The surface covered by this binder is a mostly greasy, aromatic patch, built from neighbouring strands and the loops beside them, with a few polar and charged groups set among the rings. It belongs to a DUF1214 domain-containing protein from the Terrabacteria group. The binder is a 69-residue minibinder made of helices. All structures and outcomes described here were computed; nothing was measured in the laboratory.

Target sequence: MPEWDPGSQKQVRDALAALFATLPDTRGMFGAAGEVDPVRRLIGAAAAWGGNPERDALYLTVDPAADDGRTPHRLTVGDVPVDGFWSVTVYNAEGYFTPNPAGAYSVNSVTAVKDADGSVMVRFGGPAGEPNHLPITPGWNYLVRLYRPRAEILDGSWTFPVAEPG
Starting binder sequence: ETARELYEEIQRLEAELGVRPPPDVRRVQRAVDQADIATILLYESPDPESPEVIARLRSIREAIRRLLQ

Folding the sequences together gives this model.
């Protein structure tokens, strides 16, 4: 069975979700009840399931309109329809990281600095030291990881914002 | 060994793999996947120091170490 068959992938995801919904709630074993929802626990468990996190994630590769490494870009994202979380990682033209003084390669929904309205602005290039700043280099590109995407991401009715010059 | 210490080592290994000229770029992608999960384990677990979470963080560290080889 090909792992990438969309129908089979959905059946496996649904079965995993149903199985984890029947497991004892471990929140009481580890601390205050209600702090971790079942979806986040399922994401953690899926990471241990043979190193195939892409079974519960959608990957969106983005090539910016201006990849010269000197034109700052931004994206702002509010509520993302995922049951898990999201992350944004910057790569150089070869698909690796280019060292930078901050060691900054990724921003994610868990640790990102949020604006007053709850949205996250990711800053590609431009002044260092700004919230959620990721240095860029010539030929740069980025990848969005959407863990446990809901139906509107999968059917395209909602899309992750694309970084724009600014 | 604490969850924070494991997480910080996982981040260091991810960065090391990403900037080193490794055998292939797919290893960088796998390391980023693993580091993303470590973020959830540290910040979203009700008790990140529980034996279950510590074991999972150690497993992630070992997975990235193998990717470096």
């Amino acid at each position: 069975m090909p792992e990438w068959d969309p129908g089979s992938q959905k059946q496996v995801r649904d079965a995993l979700a149903a199985l984890f919904a029947t497991l004892p709630d471990t929140r009481g074993m580890f601390g205050a009840a209600g702090e971790v929802d079942p979806v986040r626990r399922l994401i953690g468990a899926a990471a241990a399931w043979g190193g195939n996190p892409e079974r519960d994630a959608l990957y969106l590769t983005v090539d910016p309109a201006a990849d010269d490494g000197r034109t700052p870009h931004r994206l702002t994202v509010g509520d993302v329809p995922v049951d898990g979380f999201w992350s944004v990682t910057v790569y150089n033209a070869e698909g690796y990281f280019t060292p930078n003084p901050a060691g900054a390669y990724s921003v994610n929904s868990v640790t990102a600095v949020k604006d007053a309205d709850g949205s996250v602005m990711v800053r590609f290039g431009g002044p260092a030291g700004e919230p959620n700043h990721l240095p860029i280099t010539p030929g740069w590109n980025y990848l969005v990881r959407l863990y446990r995407p809901r139906a509107e991401i999968l059917d395209g009715s909602w899309t992750f914002p694309v970084a724009e010059p600014g | 060994e604490t969850a924070r210490e494991l997480y910080e080592e996982i981040q260091r290994l991810e960065a090391e793999l990403g900037v080193r000229p490794p055998p292939d770029v797919r290893r960088v992608q796998r390391a980023v996947d693993q580091a993303d999960i470590a973020t959830i384990l540290l910040y979203e677990s009700p008790d990140p120091e529980s034996p279950e979470v510590i074991a999972r963080l150690r497993s992630i560290r070992e997975a990235i170490r193998r990717l470096l080889q």

In the starting model, the binder's first two helices and the loop between them did most of the work. Ala15 and Val19 on helix 1 lay against the target's Tyr105, Phe97 and Pro99, and Gly18 paired backbone to backbone with Phe97. Pro22 in the loop and Val25 and Val28 on helix 2 covered Tyr96. Further along helix 2, Asp33 formed a salt bridge with the target's Arg145 and a hydrogen bond to Tyr59, Asp36 hydrogen-bonded to Ser87 and Tyr147, and Ile40 and Tyr43 reached Phe85, Val110 and Thr111. This was the first working design.

The first design carried L41K. Leu41 sits on helix 2 and had no steady contact with the target. The swap was predicted to weaken binding by a large margin, and the starting design stayed in place. The model gave no trustworthy placement for the variant, so no new contacts could be read. Leu41 may have been packed against the binder's own helices, where a charged lysine would fit poorly.

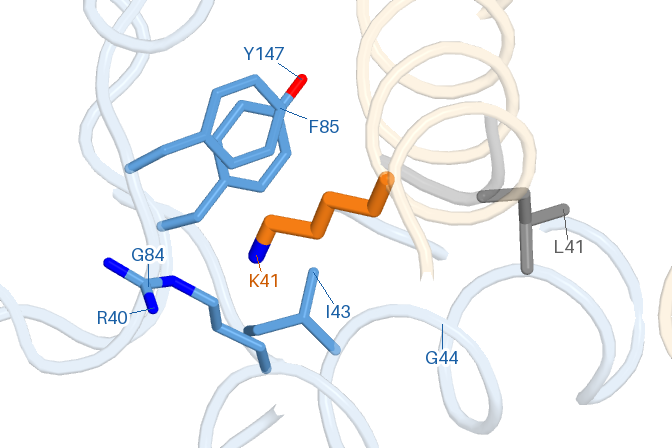
L41K, with the old side chain in gray, the new one in orange and target residues including Phe85 and Tyr147 in blue. Here and below, any dashes link polar atoms that lie close in one sampled model; a bond that most other predictions lack is treated as absent in the text.

Next came Y43T, also on helix 2. Tyr43 rested on the target's Val110 and Thr111. The variant ranked far lower than the working design, which was kept. Again the binder could not be placed with confidence. Threonine is much smaller and has no ring, so it probably could not replace tyrosine's cover over this spot.

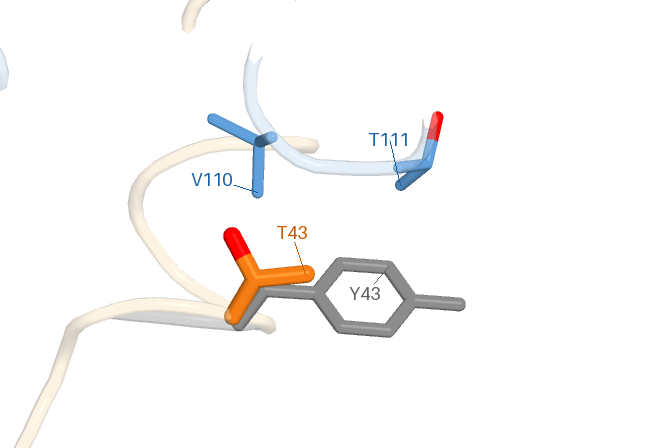
Y43T beside the target's Val110 and Thr111.

Y43L tested the same position with a greasy side chain in place of the tyrosine that touched Val110 and Thr111. It too was predicted to bind far worse, and the working design did not change. No reliable placement emerged here either. Leucine is hydrophobic but not aromatic, which suggests that greasiness alone did not meet the need at this position.

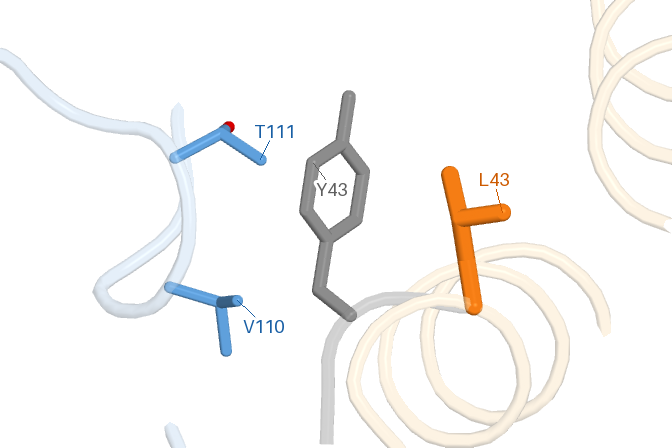
Y43L beside the target's Val110 and Thr111.

E44K changed the next residue on helix 2, where Glu44 only grazed the target's Val110. Binding was predicted to weaken, and the swap was set aside. The binder moved somewhat in the model, and the Lys44 side chain made a hydrogen bond to the backbone of the target's Gly84. That added bond does not explain the lower rank; the reversed charge may have suited the area less well.

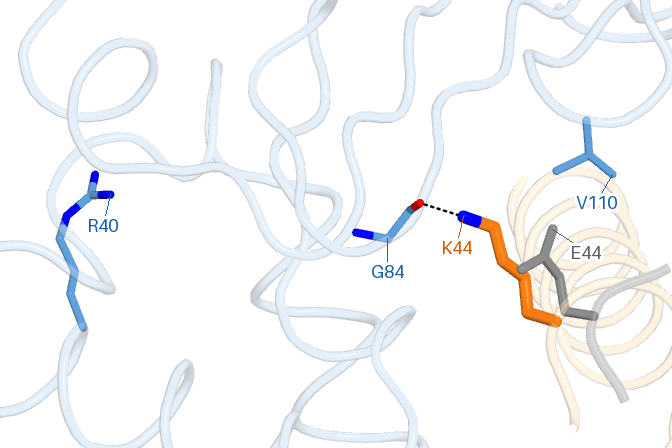
E44K near the target's Arg40, Gly84 and Val110.

V32N fell in the middle of helix 2, where Val32 packed against the target's Thr89 and Arg145. This design ranked far below the working one and was not carried forward. Asn32 kept both contacts and added hydrogen bonds to Thr89, Tyr91 and Arg145. Meanwhile the binder shifted, Ile37 came to rest on the target's Pro53, and Gln29 lost its hydrogen bonds to Tyr91 and Arg145. A likely reason is that a polar amide was a poor exchange for a compact greasy side chain.

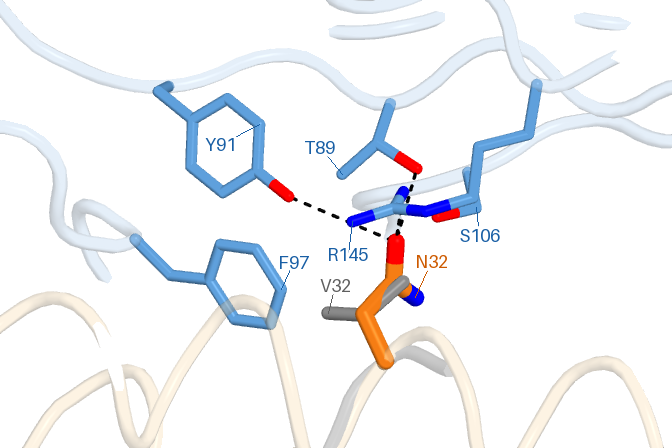
V32N among the target's Thr89, Tyr91, Phe97, Ser106 and Arg145.

Q29H lay one turn earlier on helix 2. Gln29 packed on the target's Tyr91 and hydrogen-bonded to Tyr91 and Arg145, with a further hydrogen bond from its backbone to Arg145. The swap was predicted to strengthen binding, and Q29H entered the working design. His29 still packed on Tyr91, without the glutamine's side-chain hydrogen bonds. The binder shifted: Leu17 moved onto Phe97, Pro21 onto Tyr96, and the backbone of Pro23 hydrogen-bonded to Tyr96, while Gly18 lost its pairing with Phe97 and Val19 its contacts with Phe97 and Pro99. The tally of contacts does not account for the gain, though histidine's aromatic ring may suit the face of Tyr91.

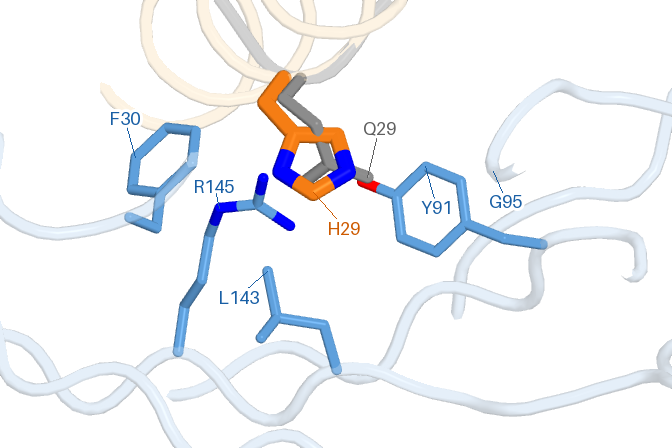
Q29H near the target's Tyr91, Leu143 and Arg145.

Y43R returned to the tyrosine over Val110 and Thr111. Predicted binding was much weaker than for the working design, which stood. Arg43 touched the same two residues, and His29 gained a hydrogen bond to Tyr91. Elsewhere, Pro23 lost its backbone hydrogen bond to Tyr96, Ile40 its contact with Tyr147, and Arg56 its contact with the target's Glu54. Arginine has length but no aromatic ring, and its charge was probably a poor match for a contact that includes a valine.

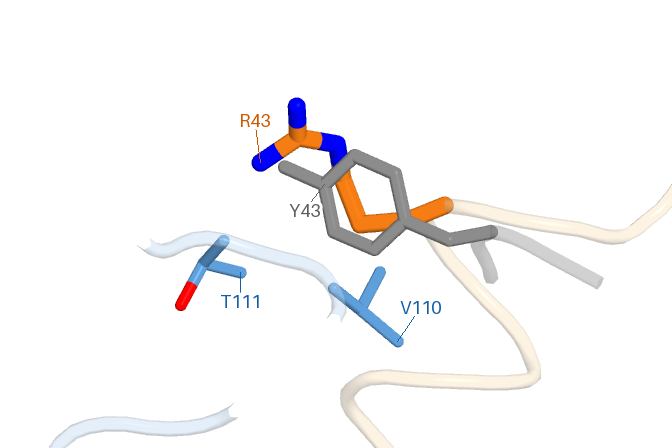
Y43R beside the target's Val110 and Thr111.

E14R was on helix 1, where Glu14 made only glancing contact with the target's Phe97 and Ser106. The variant ranked lower, so Glu14 remained. Arg14 packed on Phe97 and hydrogen-bonded to Ser106. With a shift of the binder, Ala15 touched Tyr105, Gly18 paired with the backbone of Phe97 and Val19 met Pro99, but Leu17 left Phe97, and Pro23 and Val25 lost backbone hydrogen bonds to Tyr96. These mixed changes leave the result unexplained.

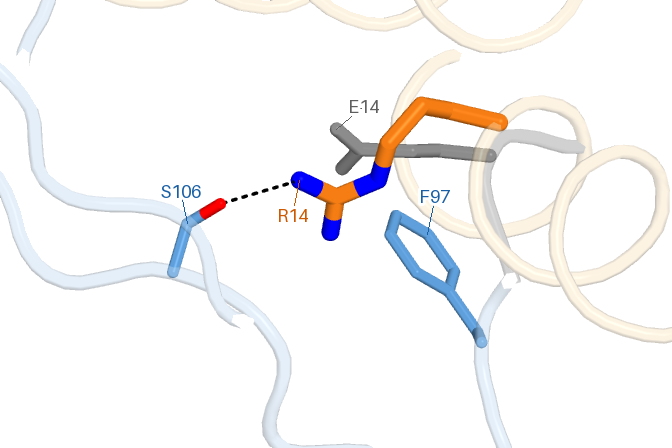
E14R near the target's Phe97 and Ser106.

P21E was in the loop between helices 1 and 2, with Pro21 lying against the target's Tyr96. This design was predicted to bind better and became the working design, now holding Q29H and P21E. Glu21 still packed on Tyr96. Ala15 now rested on Tyr105, Gly18 paired with Phe97 through the backbone, and Val19 touched Pro99, at the cost of Leu17's contact with Phe97 and the backbone hydrogen bonds from Pro23 and Val25 to Tyr96. Removing a rigid proline may have let the loop settle more easily.

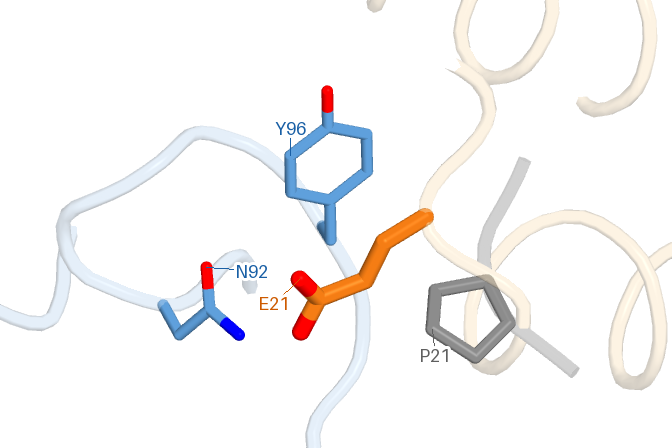
P21E near the target's Asn92 and Tyr96.

E21I took the same loop position, where Glu21 packed on Tyr96. It ranked far lower, and Glu21 was retained. Ile21 kept the contact with Tyr96 and nothing else was seen to change, so the contacts do not explain the drop. One possibility is that a bulky greasy side chain was unwelcome in this loop.

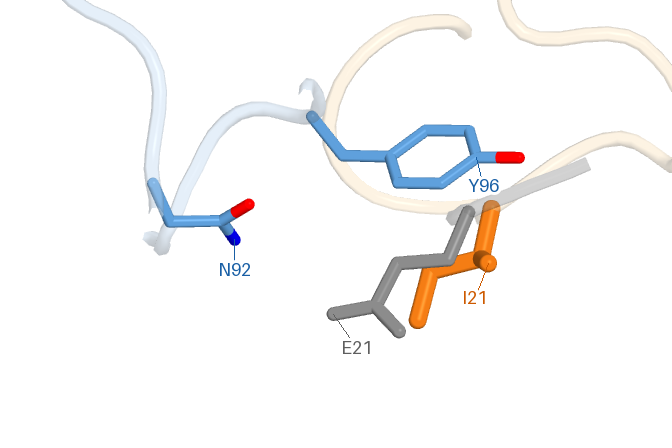
E21I near the target's Asn92 and Tyr96.

E21K replaced the same glutamate, again starting from its contact with Tyr96. Predicted binding was about level with the working design, and the swap was not adopted. Lys21 stayed on Tyr96 and formed a salt bridge with the target's Glu94, while Val32 lost its contact with Thr89. The opposite charges suit each other, but any benefit may have been small or offset elsewhere.

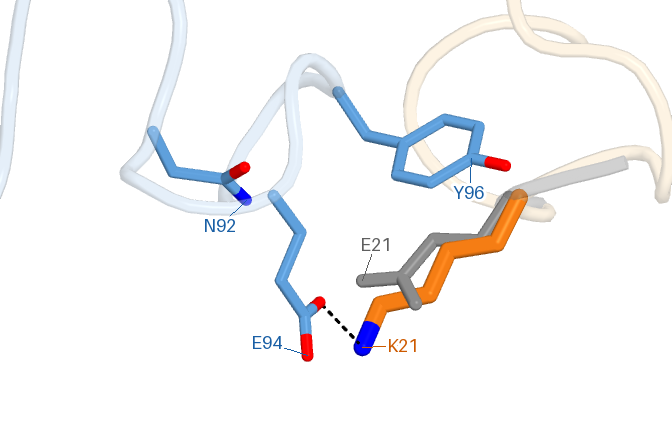
E21K near the target's Asn92, Glu94 and Tyr96.

V19A trimmed a helix 1 side chain that packed on the target's Phe97 and Pro99. The variant was predicted to bind far worse, leaving the working design as it was. Ala19 still touched Pro99 but no longer reached Phe97. His29 also lost a backbone hydrogen bond to Arg145, and Val32 its contact with Thr89. The smaller side chain probably gave up too much greasy contact.

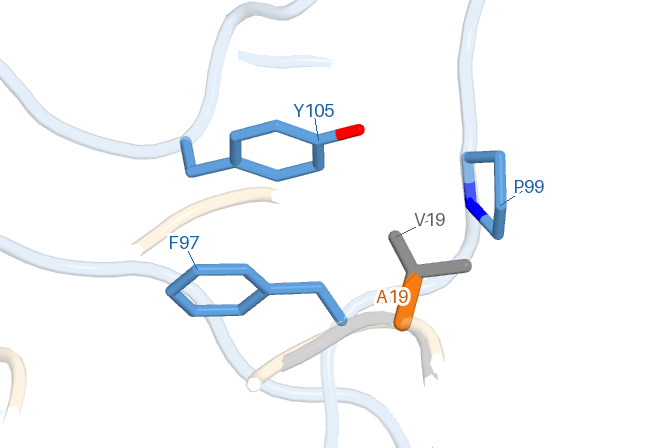
V19A near the target's Phe97, Pro99 and Tyr105.

I40Y was on helix 2, where Ile40 packed on the target's Phe85 and Tyr147. The design ranked higher and was carried forward, so the working design now held Q29H, P21E and I40Y. Tyr40 packed on Phe85 without the listed contact to Tyr147, and Glu44 came to rest on Val110. An aromatic ring against Phe85 is a reasonable explanation for the gain.

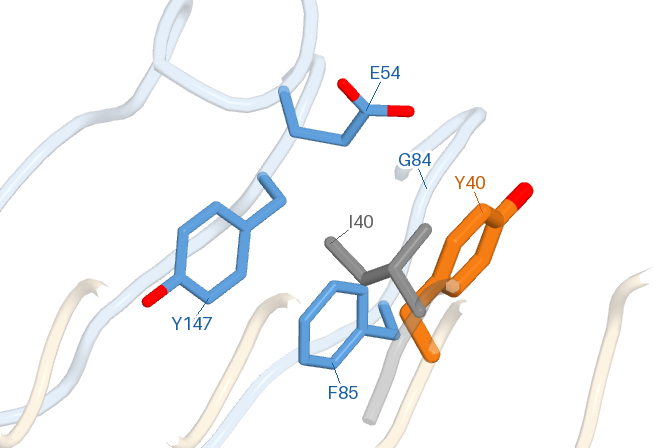
I40Y near the target's Glu54, Gly84, Phe85 and Tyr147.

V32Y put a large ring in place of Val32, which packed on the target's Thr89, Phe97 and Arg145. Binding was predicted to become much weaker, and valine stayed. Tyr32 touched only Phe97; Val28 lost its own contact with Phe97, while Tyr40 gained one with Gly84. Tyrosine was probably too big for the space valine had filled.

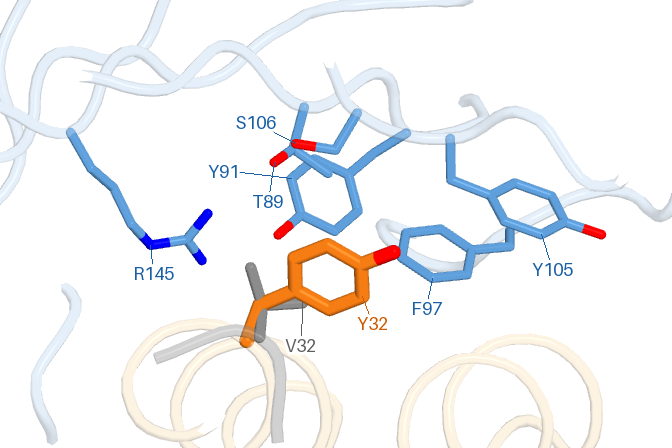
V32Y among target residues including Thr89, Phe97 and Arg145.

G18V added a side chain to the helix 1 glycine whose backbone paired with that of the target's Phe97. It fell far below the working design and was dropped. Val18 packed on Phe97, but the backbone pairing was gone, as was Ala15's contact with Tyr105; Tyr40 gained contact with Gly84. The added bulk likely kept the two backbones from pairing.

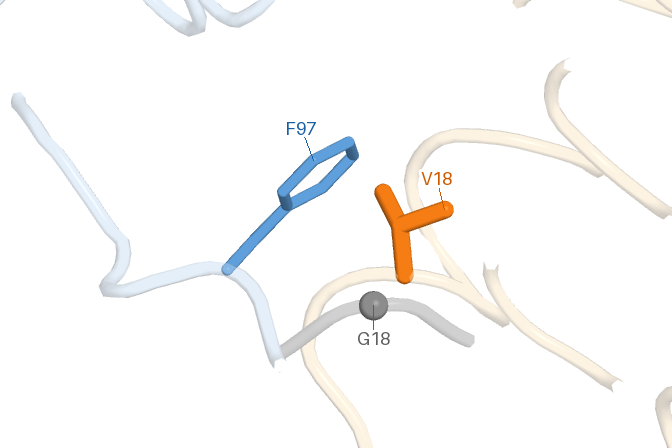
G18V near the target's Phe97.

G18Y placed a much larger side chain at that glycine, again where the backbone pairing with Phe97 had been. The prediction was far worse binding, and Gly18 stayed. Tyr18 packed on Phe97 and Tyr105, yet the pairing was lost once more. Ala15 left Tyr105, Glu21 left Tyr96, and Pro22 lost its backbone hydrogen bond to Tyr96, while Pro23 touched Tyr96 and Tyr40 touched Gly84. Size is again the likely problem.

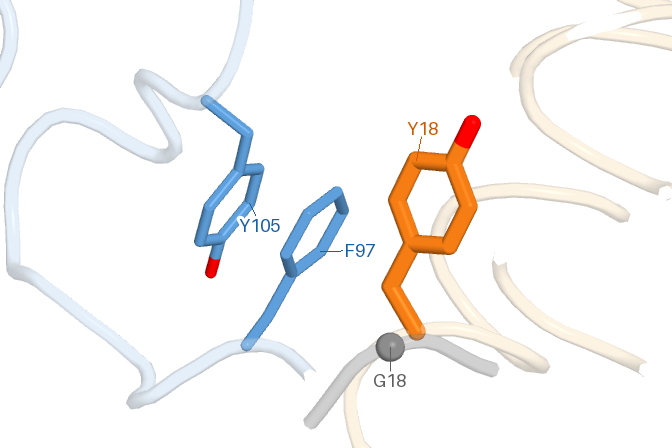
G18Y near the target's Phe97 and Tyr105.

V32M tried a longer greasy side chain where Val32 packed on Thr89, Phe97 and Arg145. This variant also ranked far lower, and the working design held. Met32 kept Phe97 and Arg145 but lost Thr89. Pro22 and Val25 came away from Tyr96, while Pro23 moved onto it and Asp33 gained a hydrogen bond to Tyr147. Methionine's extra length may have disturbed a snug fit.

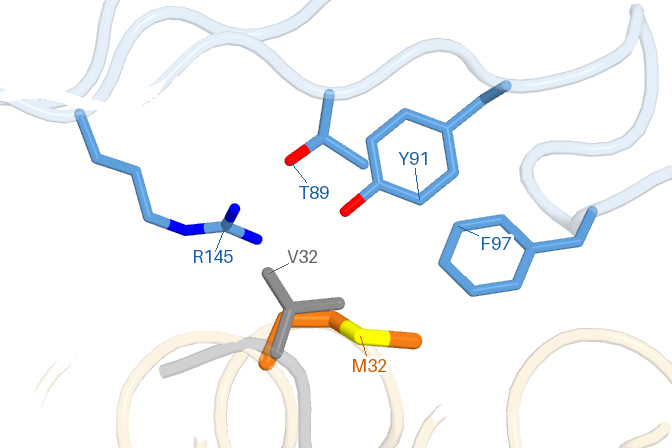
V32M near the target's Thr89, Tyr91, Phe97 and Arg145.

T39H was on helix 2, where Thr39 packed on the target's Val110. The swap was predicted to weaken binding and was not kept. His39 touched Asn108, Val110 and Thr111 and hydrogen-bonded to Thr111, while Val32 lost its contact with Phe97. The added local contacts do not explain the decline; the bulkier ring may have fitted less comfortably.

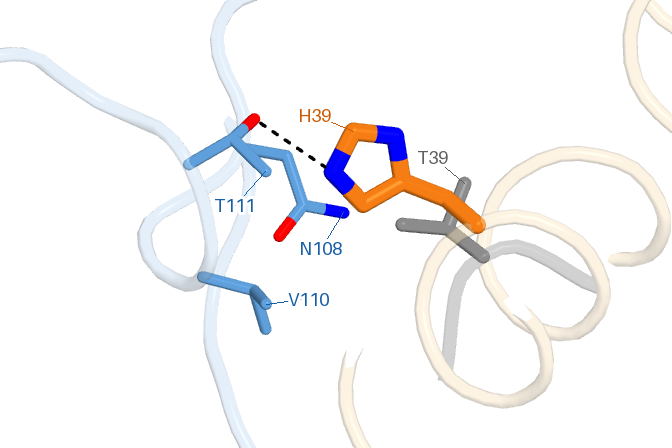
T39H near the target's Asn108, Val110 and Thr111.

E21A cut back the loop glutamate that packed on Tyr96. It ranked about equal to the working design, and Glu21 was left in place. Ala21 still met Tyr96, though Val32 lost contact with Phe97. A small side chain seemed to serve here about as well as glutamate, so the charge was probably not essential.

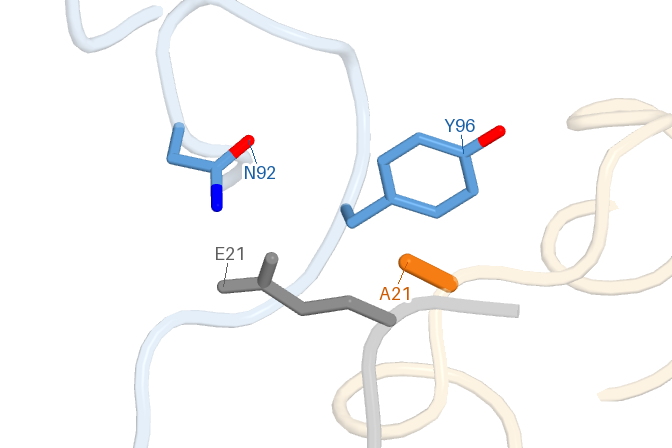
E21A near the target's Asn92 and Tyr96.

The best design overall was therefore the start with Q29H, P21E and I40Y together, predicted to bind far better than the starting binder.

Final binder sequence: ETARELYEEIQRLEAELGVREPPDVRRVHRAVDQADIATYLLYESPDPESPEVIARLRSIREAIRRLLQ

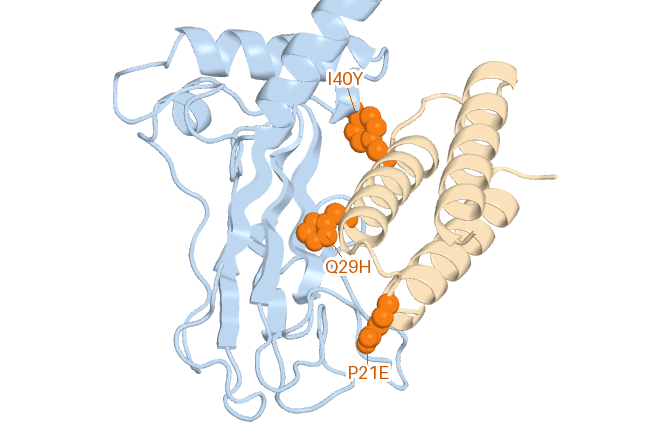
The whole final complex, with the target in pale blue, the binder in pale orange and the side chains that differ from the start as orange spheres.

For this target, the predictions favor a binder that lays two helices and their connecting loop over the aromatic patch. On helix 1, position 18 wants glycine, leaving room for backbone pairing with the target's Phe97; both larger side chains tried there ranked far lower. Position 19 favors valine over alanine, to cover Phe97 and Pro99. In the loop, position 21 accepts glutamate, lysine or alanine about equally over Tyr96, but isoleucine is best avoided.

On helix 2, position 32 calls for a compact greasy side chain: valine outranked asparagine, methionine and tyrosine by wide margins. Position 43 favors tyrosine over Val110 and Thr111, since threonine, leucine and arginine all fell far behind. Histidine at 29, against Tyr91, and tyrosine at 40, against Phe85, each improved the prediction, though only one replacement was tried at each. Threonine at 39 was preferred to histidine.

Asp33, facing Arg145 and Tyr59, and Asp36, facing Ser87 and Tyr147, supply polar contacts in the final model and look worth keeping, but neither was tested. The predictions also advise against a positive charge at 14, 41 or 44. Added hydrogen bonds or contacts were not a dependable guide: several swaps gained them and still ranked lower, so preserving the fit of the whole surface appears to matter more than adding one new contact.